User: The target is a CBS domain-containing protein from Planctomycetota.

Target sequence: MQVKEVMTKDVATVDATATVEEAARMMADFNLGFLPVIHEQVTAGVITDRDLVVRVLAEKKDPQKTTVAQVMSPARQSPQDDSLDSGTGIATVAETCELAEAAALMDARGVRRAAVHDANYRITGIVSRADLPGAETAAHSI

Starting nanobody, numbered sequentially: EVQLVESGGGVVQPGGSLRLSCVASRIDFKNSFMAWYRQTPGNQRDWLATIKSESRIGYADSVKGRFTVSRDNAKNTVYLQMNSLRPEDTALYYCRDTTNGYWGQGTLVTVSS

Folding the sequences together gives this model.
Amino acid sequence: MQVKEVMTKDVATVDATATVEEAARMMADFNLGFLPVIHEQVTAGVITDRDLVVRVLAEKKDPQKTTVAQVMSPARQSPQDDSLDSGTGIATVAETCELAEAAALMDARGVRRAAVHDANYRITGIVSRADLPGAETAAHSI
Amino acid sequence: EVQLVESGGGVVQPGGSLRLSCVASRIDFKNSFMAWYRQTPGNQRDWLATIKSESRIGYADSVKGRFTVSRDNAKNTVYLQMNSLRPEDTALYYCRDTTNGYWGQGTLVTVSS
């Protein structure tokens, strides 16, 4: 069974030109920890609540004038690009990844959620560790 | 082909009301986050409201209490009820499917005496 069969497909997104204030409001109003960033029908990256703390608040940027594009983690441009895999507290997995493999990757990275990408590295969903095999064991590793 | 078609724009006096509609086609409408934005010339689009369901709605502070978003999943339609309109509400209003990143063509609202 592959990740695409159990992932949440209907994720809210934010446009790359949106302000970080808008992104924060969506996260708060919809209880979301991250948003895929879309521009012109293409995944441009991902922005997390941690990005807002670290890259906006800590750097004293104006939330009403700072765009999501300026602080997001950009989408992977090639297999060698690790932009989505670095520094944000979120991992990525392919849609075709097996459930047990995705669980092992998330456990190794210490993350509870992963963004799911297609073959073109576009974000197509979210998977939670709780929805994967061995979720009871992973809960004690916090 | 995905289409989002806004309607209901027009000219209204300050203090007046308008109701905008956005009809979506060829999307999984009932499972999409639908949103309204507006844009004035030379500026970026401003977020106004997002709706997932009647119990999951968010508003920008600038319109909270004056604007109400709603949806009718049987008609694949999202609405924006705009009350107590002001000259600064004059803009091109856009519908967006925020789940899939699609934009409508916009409908013009003009608030002037």

Model: All structures and outcomes here are computed predictions, and none has been tested experimentally.

User: What does G58N do? The binder's CDR2 Gly58 only grazes the target's Asp29 and Phe30.

Model: It is expected to reduce affinity sharply, so the starting design remains the incumbent. No reliable binding pose emerges; asparagine may be too bulky for this spot.

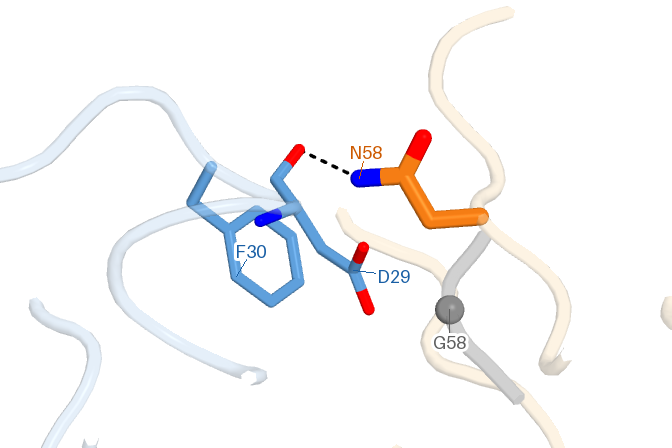
G58N beside target Asp29 and Phe30, with the old side chain gray, the new one orange and target residues blue. Only one of the repeated predictions is pictured each time, with dashes for its possible hydrogen bonds; some don't hold up in repeat predictions, and the text doesn't count them.

User: And G101S? In CDR3, Gly101 hydrogen-bonds through its backbone to target Gln41.

Model: This is predicted to be beneficial and becomes the incumbent. Ser101 keeps that bond and packs against target Ile38, while binder Arg96 gains a hydrogen bond to target Thr13 and binder Thr98 settles against target Ala12. A small side chain probably fills spare room and steadies the loop.

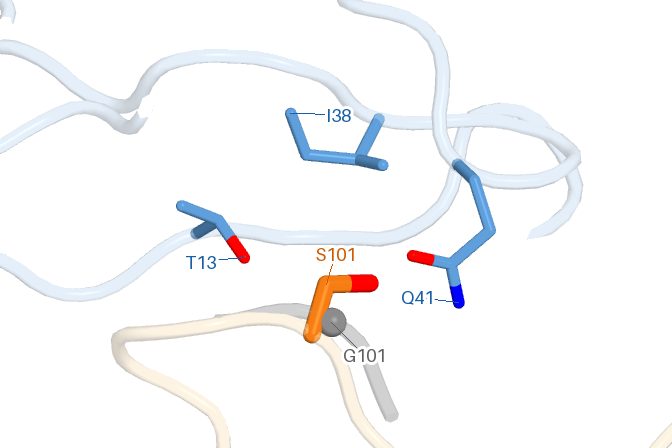
G101S with target Thr13, Ile38 and Gln41.

User: Lys52 in CDR2 forms a salt bridge with target Asp10. How does K52N fare?

Model: The edit is predicted to be strongly deleterious, leaving no dependable pose. Shorter and uncharged, asparagine presumably cannot replace lysine's reach toward the acid.

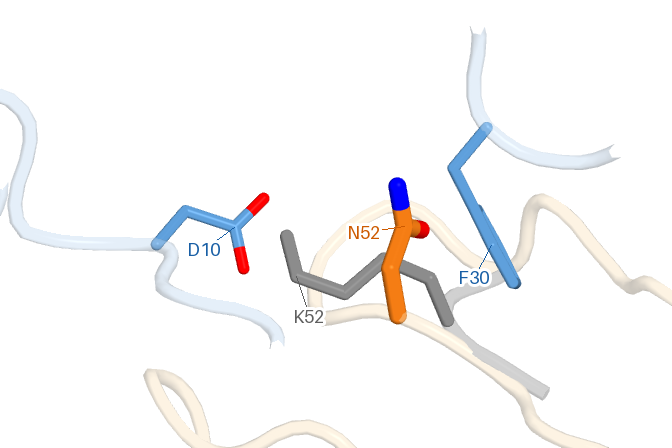
K52N near target Asp10 and Phe30.

User: What about K52R, at that same bridge?

Model: It is expected to reduce affinity, though less severely. Arg52 keeps the bridge and packs against target Asp10 and Phe30, but the CDR3 contacts gained with Ser101 at target Ala12 and Thr13 disappear. The larger charged group may nudge the binder out of position.

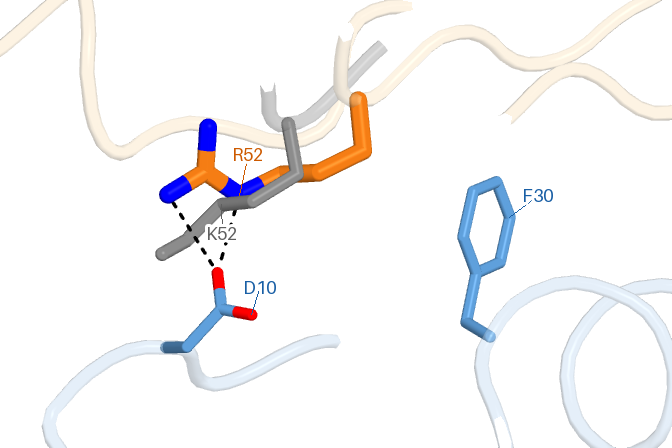
K52R with target Asp10 and Phe30.

User: CDR3's Thr98 rests against target Ala12 and Thr13, with backbone hydrogen bonds to the latter. What follows from T98E?

Model: A deleterious effect is predicted. Glu98 retains the backbone bonds but loses the packing, and a new salt bridge between binder Asp28 and target Lys9 does not compensate. A long, charged side chain seems poorly suited here.

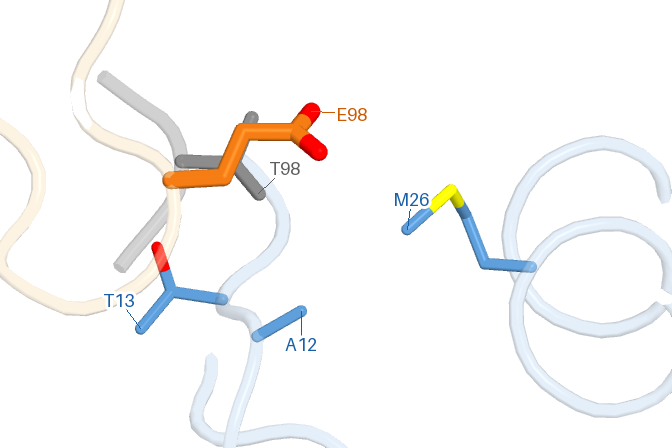
T98E with target Ala12, Thr13 and Met26.

User: And T98L+T99I? Alongside Thr98's contacts, binder Thr99 packs against target Val11 and hydrogen-bonds to its backbone.

Model: Together they are expected to reduce affinity greatly, and the complex cannot be modelled with confidence. Isoleucine lacks the hydroxyl that likely makes the bond to Val11, but either edit could be responsible.

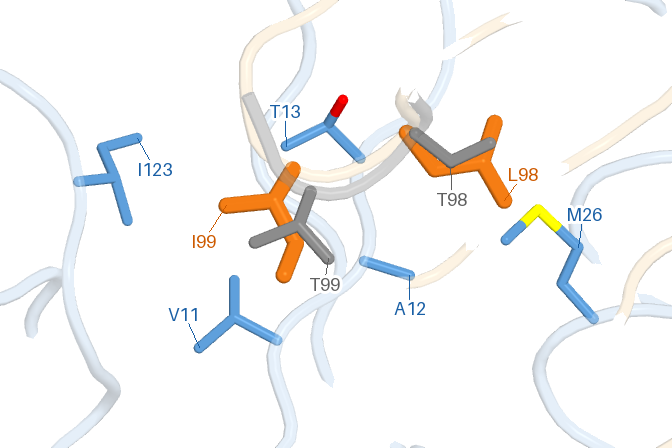
T98L+T99I laid onto the incumbent's pose, with target Val11, Ala12 and Thr13.

User: How about F33L+I57L? CDR1's Phe33 lies against target Asp10, Val11, Ala12 and Phe30, while CDR2's Ile57 just brushes Phe30.

Model: The pair is predicted to be highly deleterious, with no convincing pose. Losing the broad aromatic ring is the likelier cause, although the edits are not tested separately.

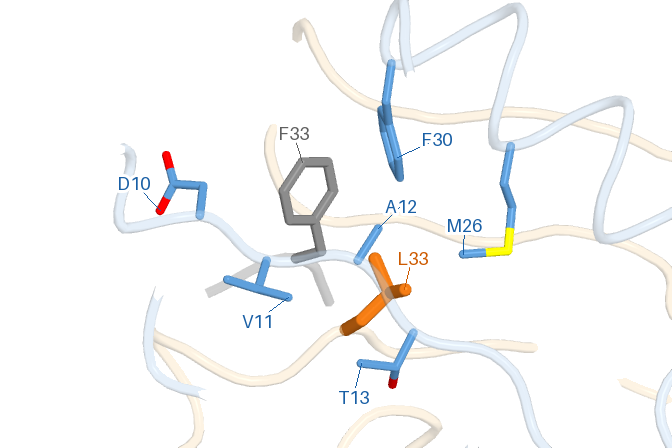
F33L with target Asp10, Val11, Ala12 and Phe30.

User: Back at Thr98, with its packing and backbone bonds around target Thr13, what does T98N do?

Model: It is expected to enhance affinity, and the incumbent now carries G101S+T98N. Asn98 keeps the backbone bonds and gives up the packing, just as glutamate does, so the contacts do not explain the gain. A compact, neutral polar residue may simply suit this loop.

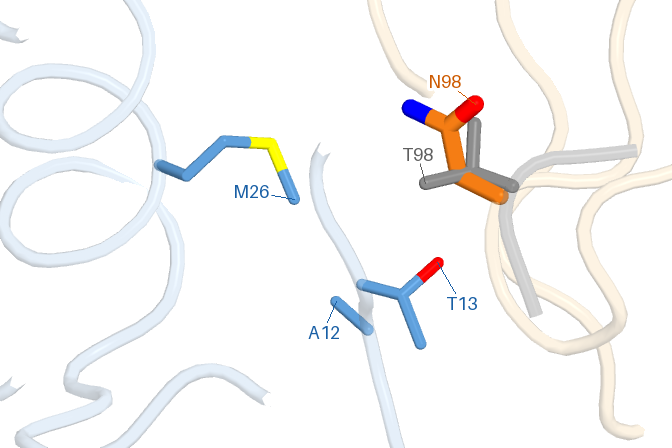
T98N with target Ala12, Thr13 and Met26.

User: What of I57V+S101M? Binder Ile57 skims target Phe30, and Ser101 contacts target Ile38 and Gln41.

Model: A large drop in affinity is expected, and no trustworthy pose is found. Methionine could overfill the space beside Ile38, but a contribution from Val57 cannot be excluded.

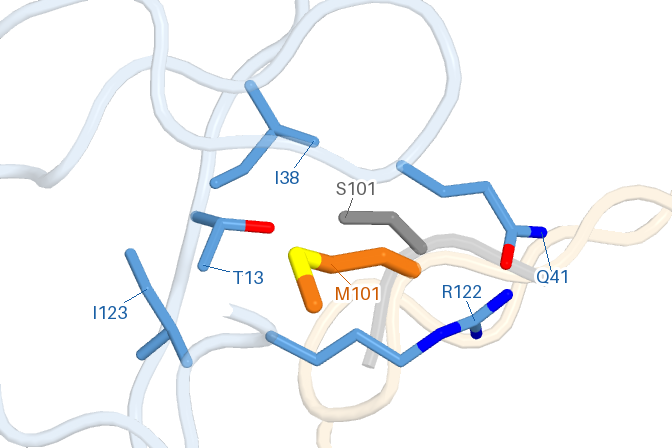
S101M with target Ile38, Gln41 and Arg122.

User: CDR2's Arg56 makes a salt bridge with target Asp10, packs against target Phe30 and hydrogen-bonds to its backbone. What happens with R56L?

Model: This is predicted to be very deleterious, without a credible pose. Leucine can make neither polar interaction, and its branched shape may fit badly.

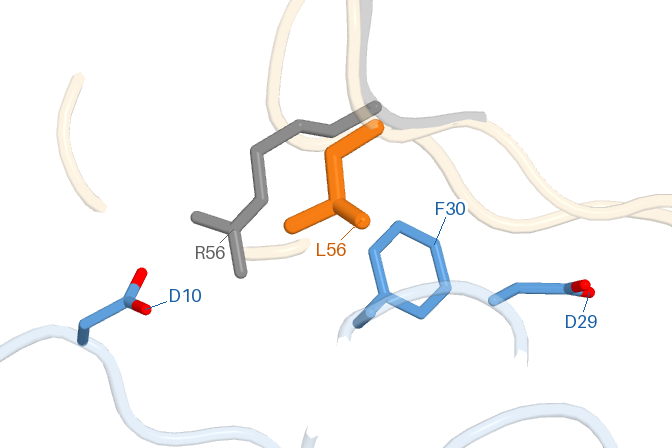
R56L laid onto the incumbent's pose, with target Asp10, Asp29 and Phe30.

User: And K52Y, replacing the binder lysine paired with target Asp10?

Model: Tyrosine is expected to reduce affinity markedly, and the pose becomes uncertain. Considering asparagine and arginine too, the position seems to prefer a slender, flexible, positive side chain.

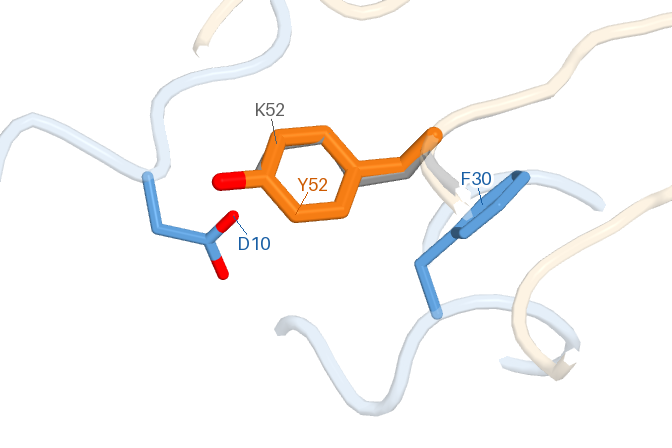
K52Y laid onto the incumbent's pose, with target Asp10 and Phe30.

User: What does R56G do to the arginine spanning target Asp10 and Phe30?

Model: It is predicted to be deleterious, though milder than leucine. Gly56 hardly reaches Phe30. Binder Phe33 loses its packing on target Asp10 and binder Tyr102 its hydrogen bond to target Arg122, although binder Asn100 gains a backbone bond to target Gln41. Losing arginine's contacts appears costly, and an ill-fitting replacement costlier still.

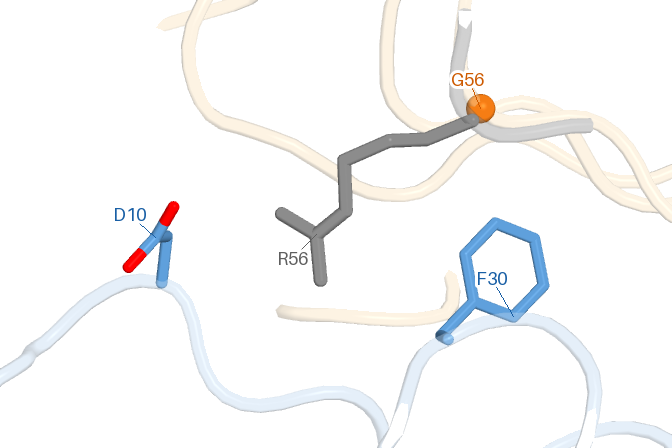
R56G with target Asp10 and Phe30.

User: How does S55G+G58S fare? In CDR2, Ser55 has no lasting target contact, and Gly58 lightly touches target Asp29 and Phe30.

Model: The combination is expected to enhance affinity, and both edits join the incumbent. Ser58 hydrogen-bonds to Asp29 and packs against it and Phe30, perhaps fitting where asparagine cannot. Gly55 stays clear of the target but might let the loop rearrange, so neither edit earns sole credit.

Around target Asp10, binder Lys52 and Arg56 lose their salt bridges, Ser53 gains a hydrogen bond, and Glu54 brings a like charge close. Those bridges therefore seem dispensable in this arrangement. Binder Asn100 also gains a backbone bond to target Gln41.

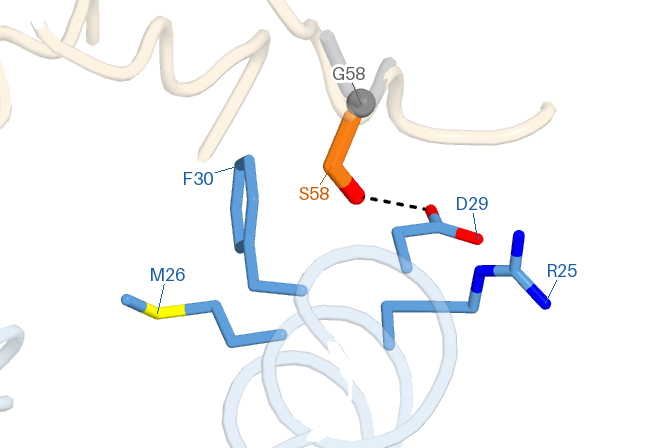
G58S with target Arg25, Met26, Asp29 and Phe30.

User: Arg96 in CDR3 packs against target Asp15. What about R96T?

Model: The prediction is strongly deleterious, with no well-defined pose. Threonine is probably too short to reach Asp15, and it removes a positive charge beside that acid.

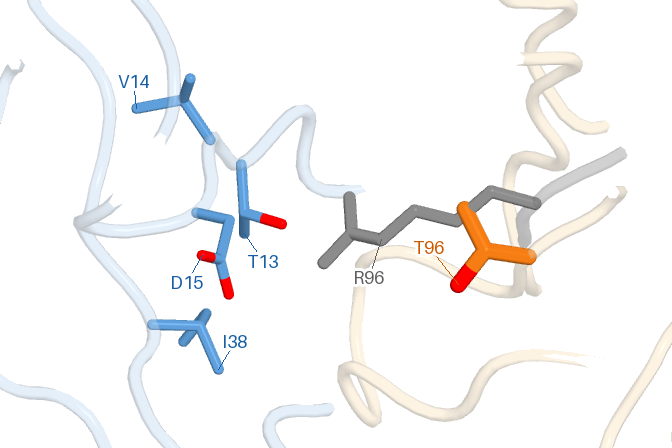
R96T with target Thr13, Val14, Asp15 and Ile38.

User: And K30S? The binder's CDR1 Lys30 has no persistent contact with the target.

Model: It is predicted to be about neutral, and the incumbent keeps lysine. Ser30 makes no stable contact either, which likely explains the indifference.

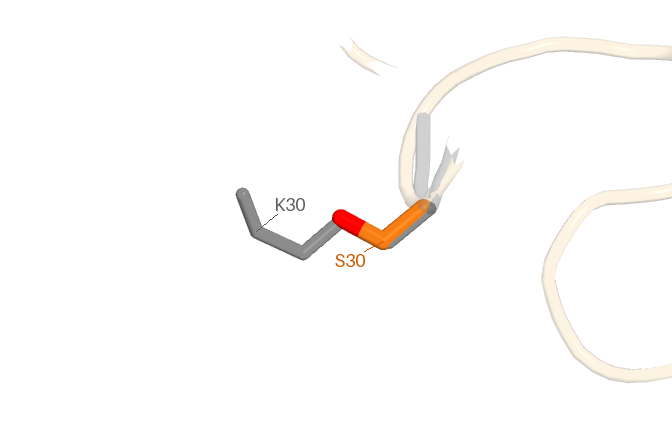
K30S, with no target residue close enough to be drawn.

User: CDR3's Asn100 has backbone hydrogen bonds with target Gln41 and Arg122. What does N100L do?

Model: Affinity is expected to fall steeply, and no pose is modelled reliably. Backbone bonds alone do not explain this, but asparagine may support a loop shape that leucine disfavors.

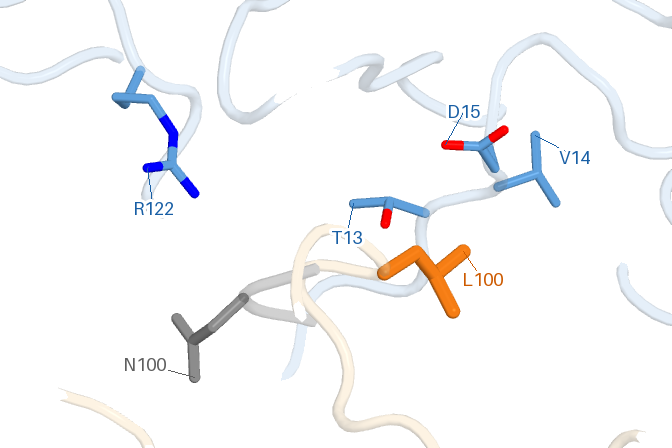
N100L laid onto the incumbent's pose, with target Thr13, Asp15 and Arg122.

User: Which design is best overall?

Model: The incumbent carrying S55G+G58S+T98N+G101S. It is expected to enhance affinity greatly over the start, although confidence in its modelled interface is only moderate.

Final sequence: EVQLVESGGGVVQPGGSLRLSCVASRIDFKNSFMAWYRQTPGNQRDWLATIKSEGRISYADSVKGRFTVSRDNAKNTVYLQMNSLRPEDTALYYCRDNTNSYWGQGTLVTVSS

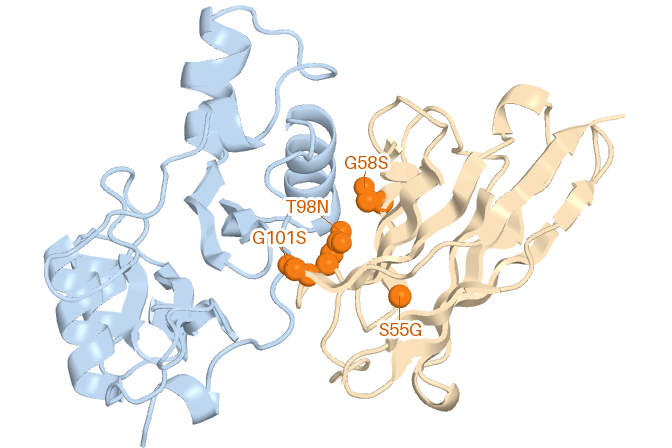
The final complex, with the target pale blue, the binder pale orange and side chains that differ from the start as orange spheres.

User: What does this target want from a binder?

Model: The predictions favor covering target Val11, Ala12 and Phe30 with an aromatic residue, binder Phe33, while Thr50, Lys52 and Arg56 also pack against Phe30. Lysine at 52 and arginine at 56 beat every replacement tried, though their salt bridges do not persist. Serine at 58, introduced with Gly55, suits target Asp29. In the framework, binder Tyr37 and Trp47 meet target Glu22, and Trp47 also meets target Arg25, but neither is varied.

In CDR3, they favor a long, positive Arg96 beside target Asp15, followed by compact polar residues: binder Asn98 bonding to target Thr13, Thr99 to Val11, Asn100 to Gln41 and Arg122, and Ser101 nestling against Ile38.

They argue against asparagine at binder position 58, glutamate at 98, and hydrophobic replacements at 52, 56 or 100. Shrinking Phe33 or putting hydrophobic residues at 98, 99 or 101 also looks risky, though that evidence comes only from paired edits.